# Antibody Fv variants against a HicA family toxin

The target was a type II toxin-antitoxin system HicA family toxin from Pseudomonadota.

Target sequence: MYNIQKKRKGKQKCLPYGYNTWQGGAVKQSEFRRWLESQGVDVTNGTNHLKLRYHDKRSVMPRHPGDEIKDTLRKAILKQLGLN

Starting Fv, numbered sequentially along each chain: VH: EVQLVESGGGLVQPGGSLRLSCAASGFTLSNYDMNWVRQAPGKGLEWVGLIVVSAYSYTTHYAESVKGRFTISRDDSKNSLYLQMNSLKTEDTAVYYCAREPTDPKDTGDPNADYAPWGQGTTVTVSS VL: DIVMTQTPLSLSVTPGQPASISCKSSQSLLTALGVNLLNWVLQKPGQSPQRLIYEASNRFSGVPDRFSGSGSGTDFTLKISRVEAEDVGVYYCMQEMGLRTFGQGTKLEIK

Predicted structure:
């Protein structure tokens, strides 16, 4: 079941990023951003962070593409956007 | 030195159009999201809209008061930002500023990337 | 749209005295990062606006340390510990949690 294909989950729907790929590690900011955009999250620049909008929900994330996004932060962002 | 210079303001009749330009110098525009902000005579500041960099698909966002009438664009090869204003109304009368969004110097290699400069403004008067 | 309400709208201060400006938002500006998306902007007479404070409490480079921002969620304050003549102008709070909106402005004058 786990990502033996280019898609994330064989014939399953694409699950939220934190469900089947959570490893207790970190992801690159650019990877998380692309995934959020694929889920319909709008991204804009704020004064010091990227702004995230999903329906009526808002969050932010670190702006640097190569930065590591720790799992605790990733989960908090997903919770704030209602994607977990 | 970092500068933003707006131009293209003037007198126009209601229902008319104008195109404002913002010329950037002393930094590479393609690294920065950009805003338009306006100020009606004797009034406070009102955000007009923004355009993001190519890394985020040049997405634009607009205040409700201008949505559908105004279009923000950029030409990074000319280091220039634009505001196309159509179907102008008397309430669009204002000084229009372009303003650079600050960003992390690590993202751009520019030690001044966290500076948030504004232009001097260009005046648009919409009047019969 | 998120509505920003400033008080007072006008403030007259003796040089060397403190000043305090309140800004309240119609929605929380607090993010999952623990960051409040609230800015302070100053427009001096006859000049373009300039940014003073971002993320509620961080000064931009070149802003004197007599300016300080505080607050979280919906209630924010800009303080000037000792007002100087160069501080005259109109102070705006601006949120960026949603599409950007400004408060009405607070005019600071020296008496």
């Amino acid at each position: 079941m786990y990502n033996i294909q280019k898609k994330r989950k064989g014939k399953q729907k694409c699950l939220p990023y934190g469900y089947n790929t959570w490893q207790g590690g970190a992801v690159k900011q650019s990877e998380f951003r692309r995934w959020l955009e694929s889920q319909g999250v709008d991204v804009t620049n704020g004064t010091n962070h990227l702004k995230l909008r999903y329906h009526d929900k808002r969050s932010v994330m670190p702006r640097h593409p190569g930065d590591e996004i720790k799992d605790t932060l990733r989960k908090a962002i997903l919770k704030q956007l209602g994607l977990n | 030195e970092v500068q933003l210079v707006e131009s293209g303001g003037g007198l126009v009749q209601p229902g008319g159009s104008l195109r404002l330009s913002c010329a950037a110098s002393g930094f590479t525009l393609s690294n920065y999201d950009m805003n338009w902000v306006r100020q009606a005579p004797g009034k406070g500041l009102e955000w007009v809209g923004l355009i993001v960099v190519s890394a985020y698909s040049y997405t634009t966002h607009y205040a409700e008061s201008v949505k559908g009438r105004f279009t923000i664009s950029r030409d990074d090869s000319k280091n220039s930002l634009y505001l196309q204003m159509n179907s102008l109304k008397t309430e669009d009368t204002a000084v229009y500023y372009c303003a650079r969004e600050p960003t992390d110097p690590k993202d751009t290699g520019d030690p001044n990337a966290d500076y948030a400069p504004w232009g001097q403004g260009t005046t648009v008067t919409v009047s019969s | 749209d998120i509505v920003m309400t400033q008080t007072p709208l006008s403030l007259s201060v003796t040089p060397g005295q403190p000043a305090s400006i309140s800004c309240k938002s119609s929605q929380s500006l607090l993010t999952a990062l623990g960051v409040n998306l609230l800015n302070w902007v100053l427009q001096k007479p006859g000049q373009s606006p300039q940014r003073l404070i971002y993320e509620a409490s961080n000064r931009f480079s070149g802003v004197p340390d007599r300016f300080s921002g505080s607050g979280s969620g919906t209630d924010f304050t800009l303080k000037i510990s000792r007002v100087e003549a160069e501080d005259v102008g109109v102070y705006y709070c601006m949120q960026e949690m949603g599409l950007r909106t400004f408060g009405q402005g607070t005019k600071l004058e020296i008496k």

All structures and outcomes were computed, not measured experimentally.

## CDR-L1 and the heavy-chain periphery

Round 1 tested H:Ala55Glu/L:Leu33Trp (H: and L: mark the binder's heavy and light chains; target residues have no prefix). H:Ala55 grazed Arg33, while L:Leu33 sat among His49, Val60, Met61, Pro62 and Leu73. The predicted verdict was essentially unchanged binding, leaving the starting design as the incumbent. Both new residues kept the same partners, suggesting that the largely hydrophobic patch around L:33 could accommodate an indole ring.

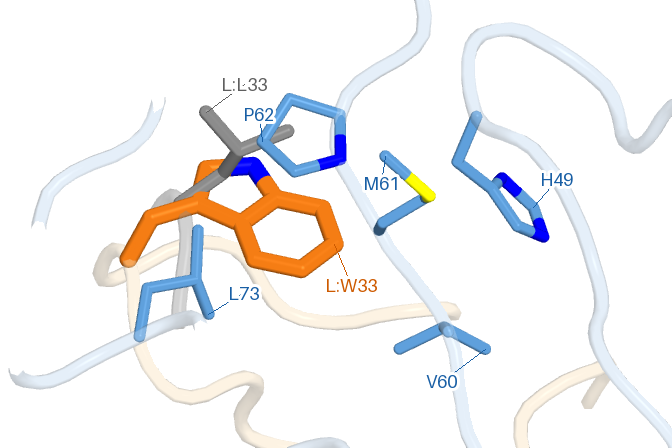
L:Leu33Trp against His49, Val60, Met61, Pro62 and Leu73, with the old binder superposed on the new pose (old side chain gray, new orange, target residues blue). Only one of the repeated predictions is pictured each time, with dashes for its possible hydrogen bonds; some don't hold up in repeat predictions, and the text doesn't count them.

Round 2 introduced H:Val53Thr/H:Asp107Met/L:Tyr54His. H:Val53 brushed Asn45, H:Asp107 formed a salt bridge with Arg63, and L:Tyr54 lay against Thr47 and Asn48. Modelled recognition of the target was about equal to that of the incumbent, which was retained. H:Thr53 stayed peripheral and L:His54 kept only Thr47. H:Met107 packed against Arg63 and His64, perhaps offsetting the lost charge pair.

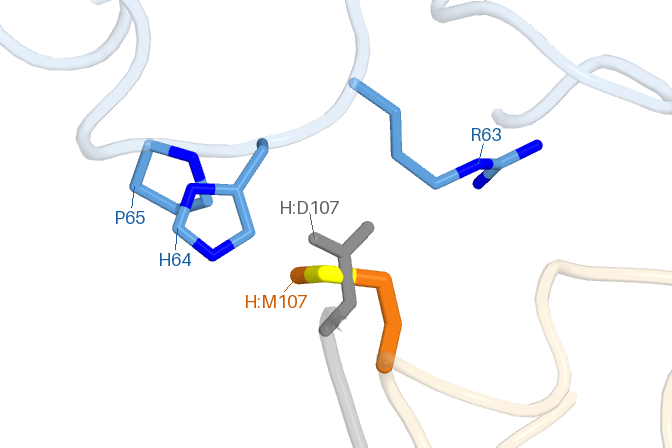
H:Asp107Met beside Arg63, His64 and Pro65.

## The target's Thr47–His49 loop

Round 3 made L:Glu55Leu, replacing a CDR-L2 glutamate that hydrogen-bonded to Asn48 and His49. The predicted interaction was undermined, and the substitution was dropped. The variant could not be placed reliably on the target, plausibly because a leucine side chain cannot hydrogen-bond to this polar loop.

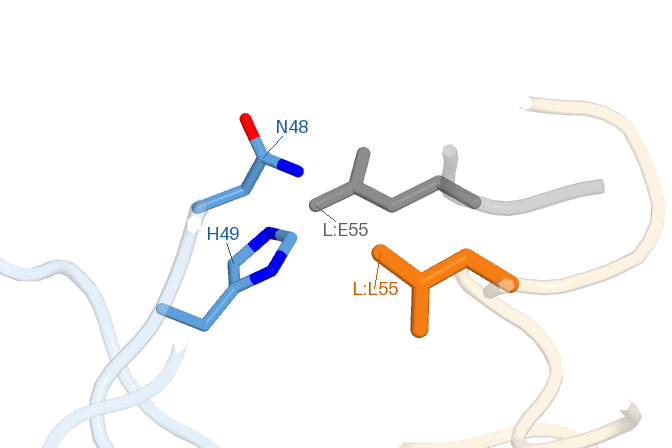
L:Glu55Leu beside Asn48 and His49.

Round 4 combined H:Pro102His/H:Asp107His/L:Glu55Thr, altering the proline resting on Thr47, the aspartate paired with Arg63 and the glutamate bonded to Asn48 and His49. With these in the sequence, expected affinity was far lower, and the incumbent stood. No dependable binding mode emerged. Threonine may be too short to replace the glutamate's bonds, although either histidine could also have contributed.

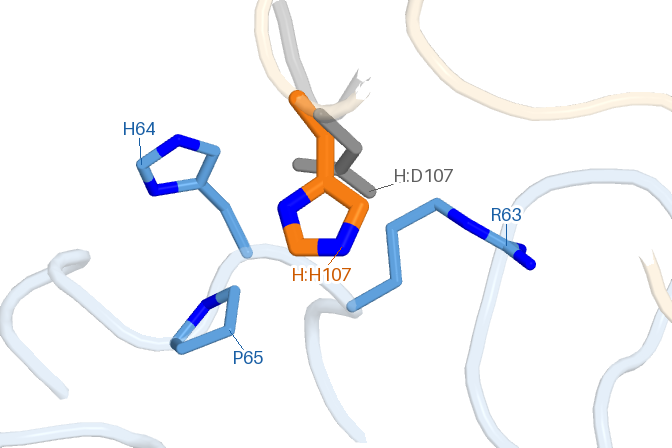
H:Asp107His near Arg63, His64 and Pro65, with the variant superposed on the earlier design's pose.

Round 5 tested L:Asn39Ser, at a CDR-L1 position that only skimmed Thr47. The computed verdict was little change in binding, and asparagine was kept. Serine made no persistent target contact, so the position probably contributed little.

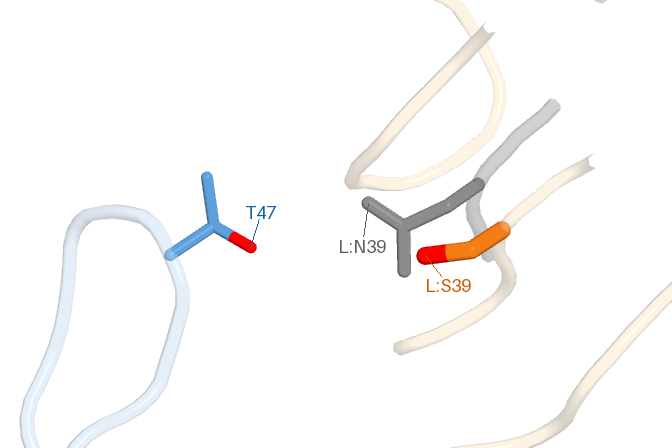
L:Asn39Ser near Thr47.

## The target's strands

Round 6 introduced H:Val52Ile in CDR-H2, where valine rested on Thr44. Predicted recognition was greatly improved, and this variant became the incumbent. Isoleucine reached Asp42 as well as Thr44, and the binder shifted on the target. H:Asp33 left Asn45, hydrogen-bonded to Thr44 and formed a salt bridge with Arg53. One extra methylene thus appeared to favor a different seating on the strands, with effects beyond its own contacts.

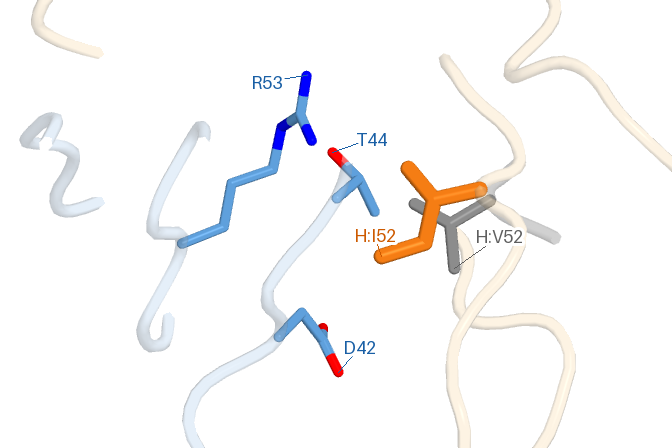
H:Val52Ile with Asp42, Thr44 and Arg53, the old binder superposed on the new pose.

Round 7 made H:Asp33Leu/H:Tyr56Ala. The CDR-H1 aspartate engaged Thr44 and Arg53, whereas the CDR-H2 tyrosine no longer had a stable partner. The modelled interaction was strengthened, and both substitutions were carried forward. H:Leu33 only grazed Thr44 and Arg53, and H:Ala56 made no lasting contact. Elsewhere, H:Thr59 gained a hydrogen bond to Asp42, and the backbones of L:Met97 and Arg58 bonded. The benefit may therefore have been indirect, and could not be assigned to either substitution.

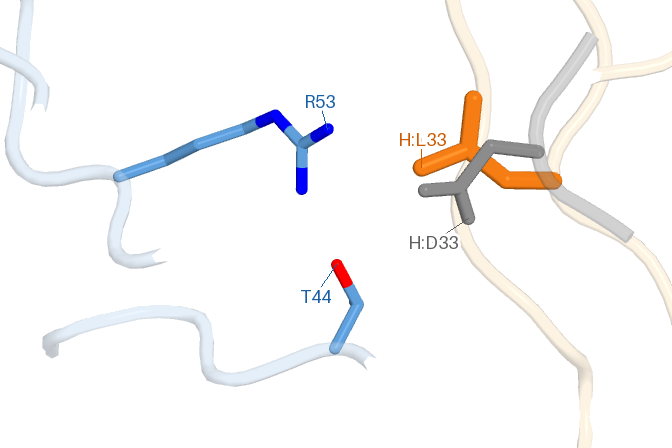
H:Asp33Leu beside Thr44 and Arg53.

Round 8 tested L:Glu96Asp, shortening a CDR-L3 side chain that paired with Lys51. Expected affinity was about the same, and glutamate was retained. Aspartate lost the salt bridge and merely brushed Arg58, but L:Arg100 also ceased to lie near Lys51. The lost attraction and the relieved repulsion may have cancelled.

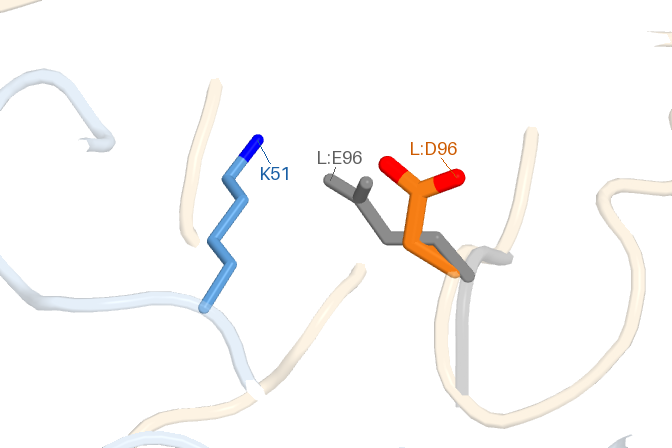
L:Glu96Asp near Lys51.

## The target's helix and CDR-H3

Round 9 introduced L:Ala32Val in CDR-L1. Alanine fitted against the helical residues Ala76 and Ile77, with its backbone hydrogen-bonded to Gln80. The predicted verdict was sharply reduced binding, so alanine stayed. Valine kept these contacts and added packing against Leu73 and Gln80, yet H:Thr59 lost its bond to Asp42 and L:Val35 left Val60. The branched side chain probably disturbed the wider fit, despite touching more of the helix.

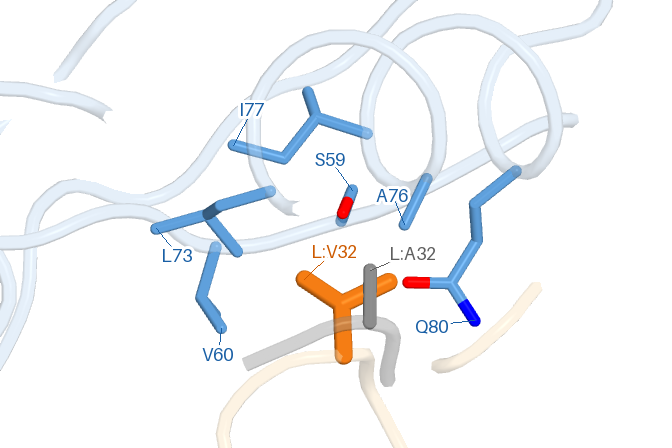
L:Ala32Val among Ser59, Val60, Leu73, Ala76, Ile77 and Gln80.

Round 10 made H:Thr103Val, replacing a CDR-H3 threonine hydrogen-bonded to the Asn45 backbone. Computed recognition roughly matched that of the incumbent, which remained in place. Valine lightly touched Asn45, Gly46 and Thr47, and H:Asp107 lost its bond to Asn45. New packing of H:Asp104 against Thr47 may have compensated.

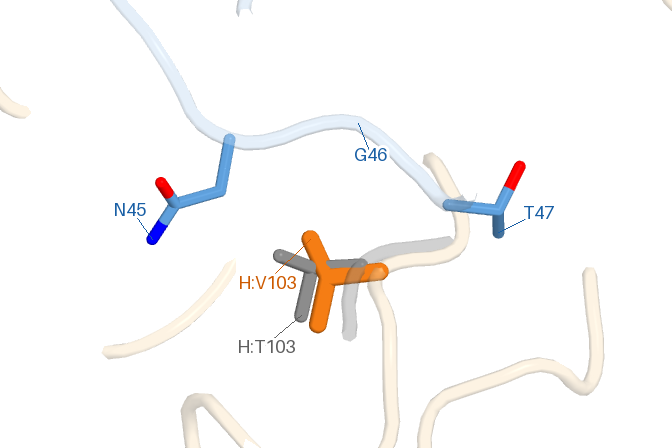
H:Thr103Val beside Asn45, Gly46 and Thr47.

Round 11 combined H:Glu101Gln/H:Thr103Gln. The glutamate formed a salt bridge with Lys51, and the threonine bonded to the Asn45 backbone. Once these were made, the predicted interaction was severely undermined, and the variant was discarded. Its placement on the target was uncertain. Neutralizing a partner of Lys51 was a plausible cause, but so was the longer side chain at H:103.

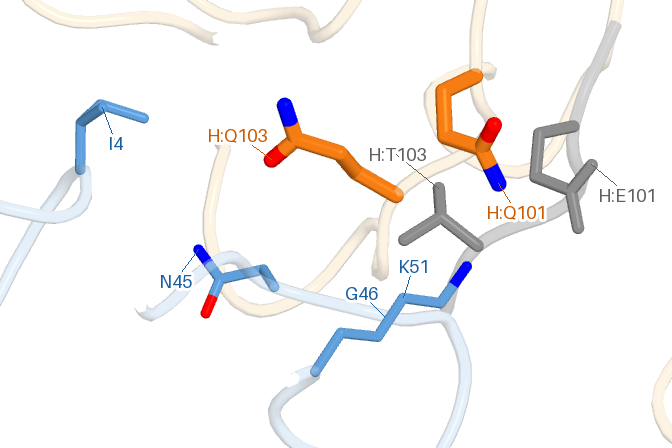
H:Glu101Gln/H:Thr103Gln with Ile4, Asn45, Gly46 and Lys51.

Round 12 tested H:Pro102Thr/H:Asp107Glu/L:Ala32Tyr. The proline skimmed Asn45 and Thr47, the aspartate engaged Asn45 and Arg63, and the alanine met the helix. Expected affinity was much lower, and none of the substitutions was kept. No reliable complex was obtained. Crowding by tyrosine would agree with the valine result at L:32, though the CDR-H3 changes could not be excluded.

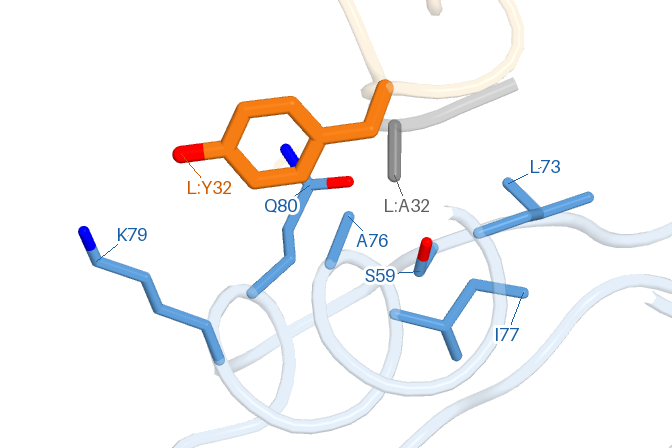
L:Ala32Tyr among Ser59, Leu73, Ala76, Ile77, Lys79 and Gln80.

## CDR-H2, CDR-L3 and the surrounding loops

Round 13 introduced H:Ile52Leu/H:Thr103Val/L:Leu99Pro, at positions contacting Asp42, the Asn45 backbone and Asp56, respectively. The predicted verdict was improved binding, and the variant became the incumbent. H:Leu52 and L:Pro99 kept the same partners, and H:Val103 packed against Asn45. H:Asp104 gained a backbone-to-backbone hydrogen bond with Gly46 and contact with Thr47, while the bonds from H:Thr59 to Asp42 and H:Asp107 to Asn45 disappeared. Closer seating of CDR-H3 may explain the gain. Because H:Thr103Val alone had been neutral, at least one accompanying substitution was probably needed.

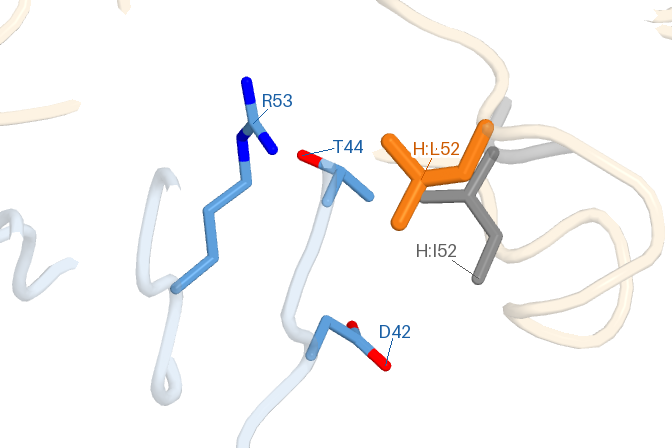
H:Ile52Leu with Asp42, Thr44 and Arg53.

Round 14 repeated L:Glu96Asp in this background, where glutamate still paired with Lys51. Modelled recognition was about equal to the incumbent's, and the substitution was not adopted. As before, aspartate only grazed Arg58, and relief of the repulsion between L:Arg100 and Lys51 may have balanced the missing salt bridge.

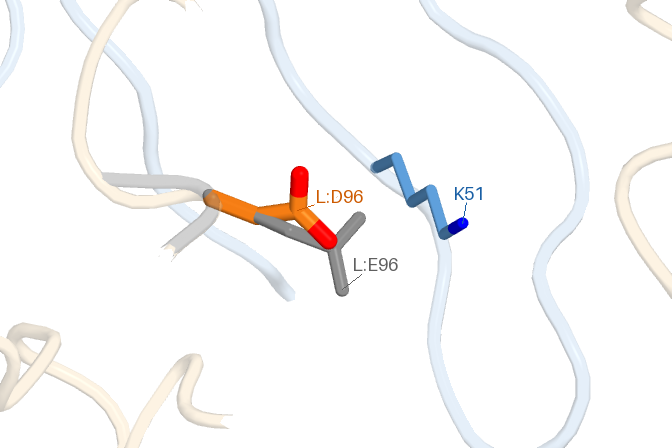
L:Glu96Asp beside Lys51.

Round 15 made H:Leu50Phe/H:Asp104Ser/L:Leu33Arg. H:Leu50 leaned on Arg53, H:Asp104 engaged Gly46, Thr47 and Arg63, and L:Leu33 occupied the patch around Val60. The computed interaction was greatly weakened, and the incumbent stood. The model gave no trustworthy arrangement of the complex. Possible causes included a charge in the hydrophobic patch, loss of a salt bridge to Arg63 and crowding by phenylalanine.

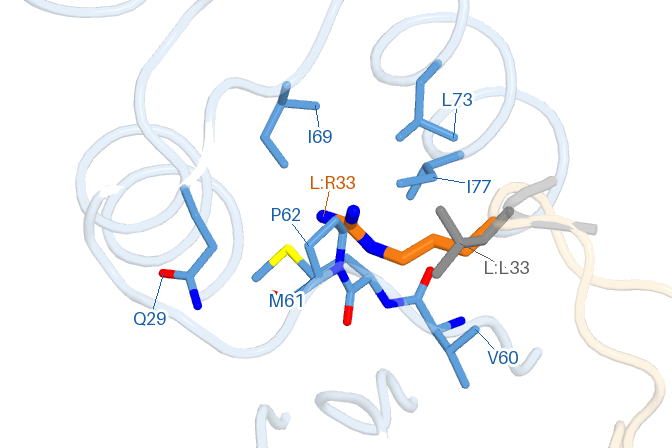
L:Leu33Arg among Gln29, Val60, Met61, Pro62, Ile69, Leu73 and Ile77, with the variant superposed on the earlier design's pose.

Round 16 tested H:Leu33Asp/H:Ala55Lys/L:Pro99Leu. The leucine touched Thr44, the alanine had no consistent partner, and the proline lay against Asp56. Expected affinity was essentially unchanged, and the incumbent was kept. H:Asp33 regained its bonds to Thr44 and Arg53, H:Thr59 again bonded to Asp42, and L:Leu99 still met Asp56. These gains may have been offset by H:Lys55 approaching the similarly charged Arg33 and by L:Glu96 losing its bridge to Lys51.

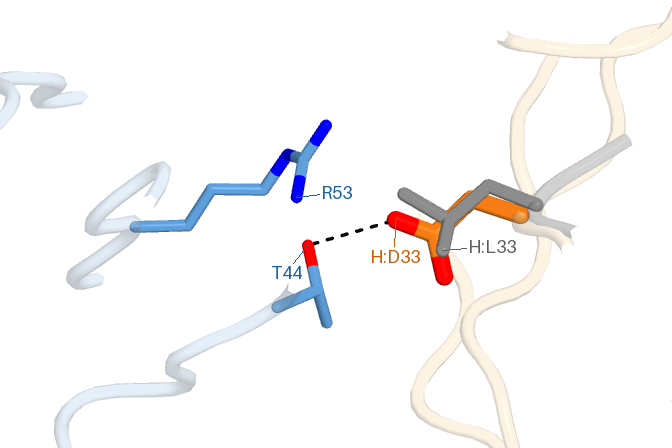
H:Leu33Asp beside Thr44 and Arg53.

## The whole interface

The round 13 variant was the best overall and was predicted to bind far better than the starting design, with a confidently modelled interface. It carried H:Asp33Leu/H:Val52Leu/H:Tyr56Ala/H:Thr103Val/L:Leu99Pro.

Final Fv: VH: EVQLVESGGGLVQPGGSLRLSCAASGFTLSNYLMNWVRQAPGKGLEWVGLILVSAASYTTHYAESVKGRFTISRDDSKNSLYLQMNSLKTEDTAVYYCAREPVDPKDTGDPNADYAPWGQGTTVTVSS VL: DIVMTQTPLSLSVTPGQPASISCKSSQSLLTALGVNLLNWVLQKPGQSPQRLIYEASNRFSGVPDRFSGSGSGTDFTLKISRVEAEDVGVYYCMQEMGPRTFGQGTKLEIK

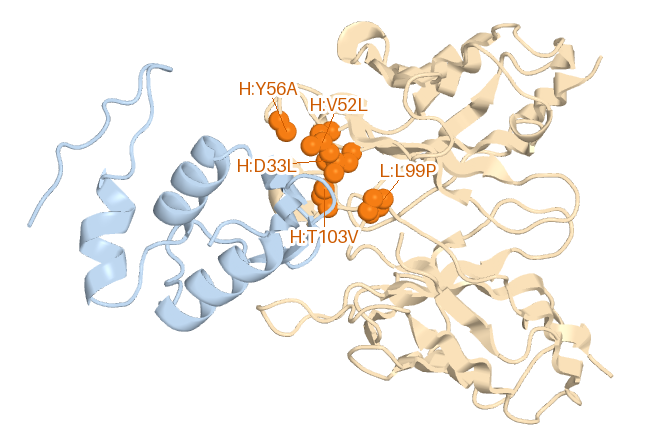
The final complex, with the target pale blue, the binder pale orange and the side chains that differ from the start as orange spheres.

The predictions favored a large hydrophobic residue at L:33, either leucine or tryptophan, for the patch around Val60, Pro62 and Leu73, alongside a small alanine at L:32 against the helix. On the strands, they favored an aliphatic side chain larger than valine at H:52, reaching Asp42. Acidic residues carried much of the polar interface: L:Glu55 at Asn48 and His49, H:Glu101 at Lys51, and H:Asp104 at Arg63. Of these, only L:Glu55 was tested in isolation.

L:39, L:96 and H:103 tolerated conservative substitutions, and H:33 accommodated leucine or aspartate in the combinations tried. The predictions argued most clearly against added bulk at L:32 and a nonpolar replacement at L:55. Less directly, they disfavored placing a positive charge at L:33 or removing the acids at H:101 and H:104.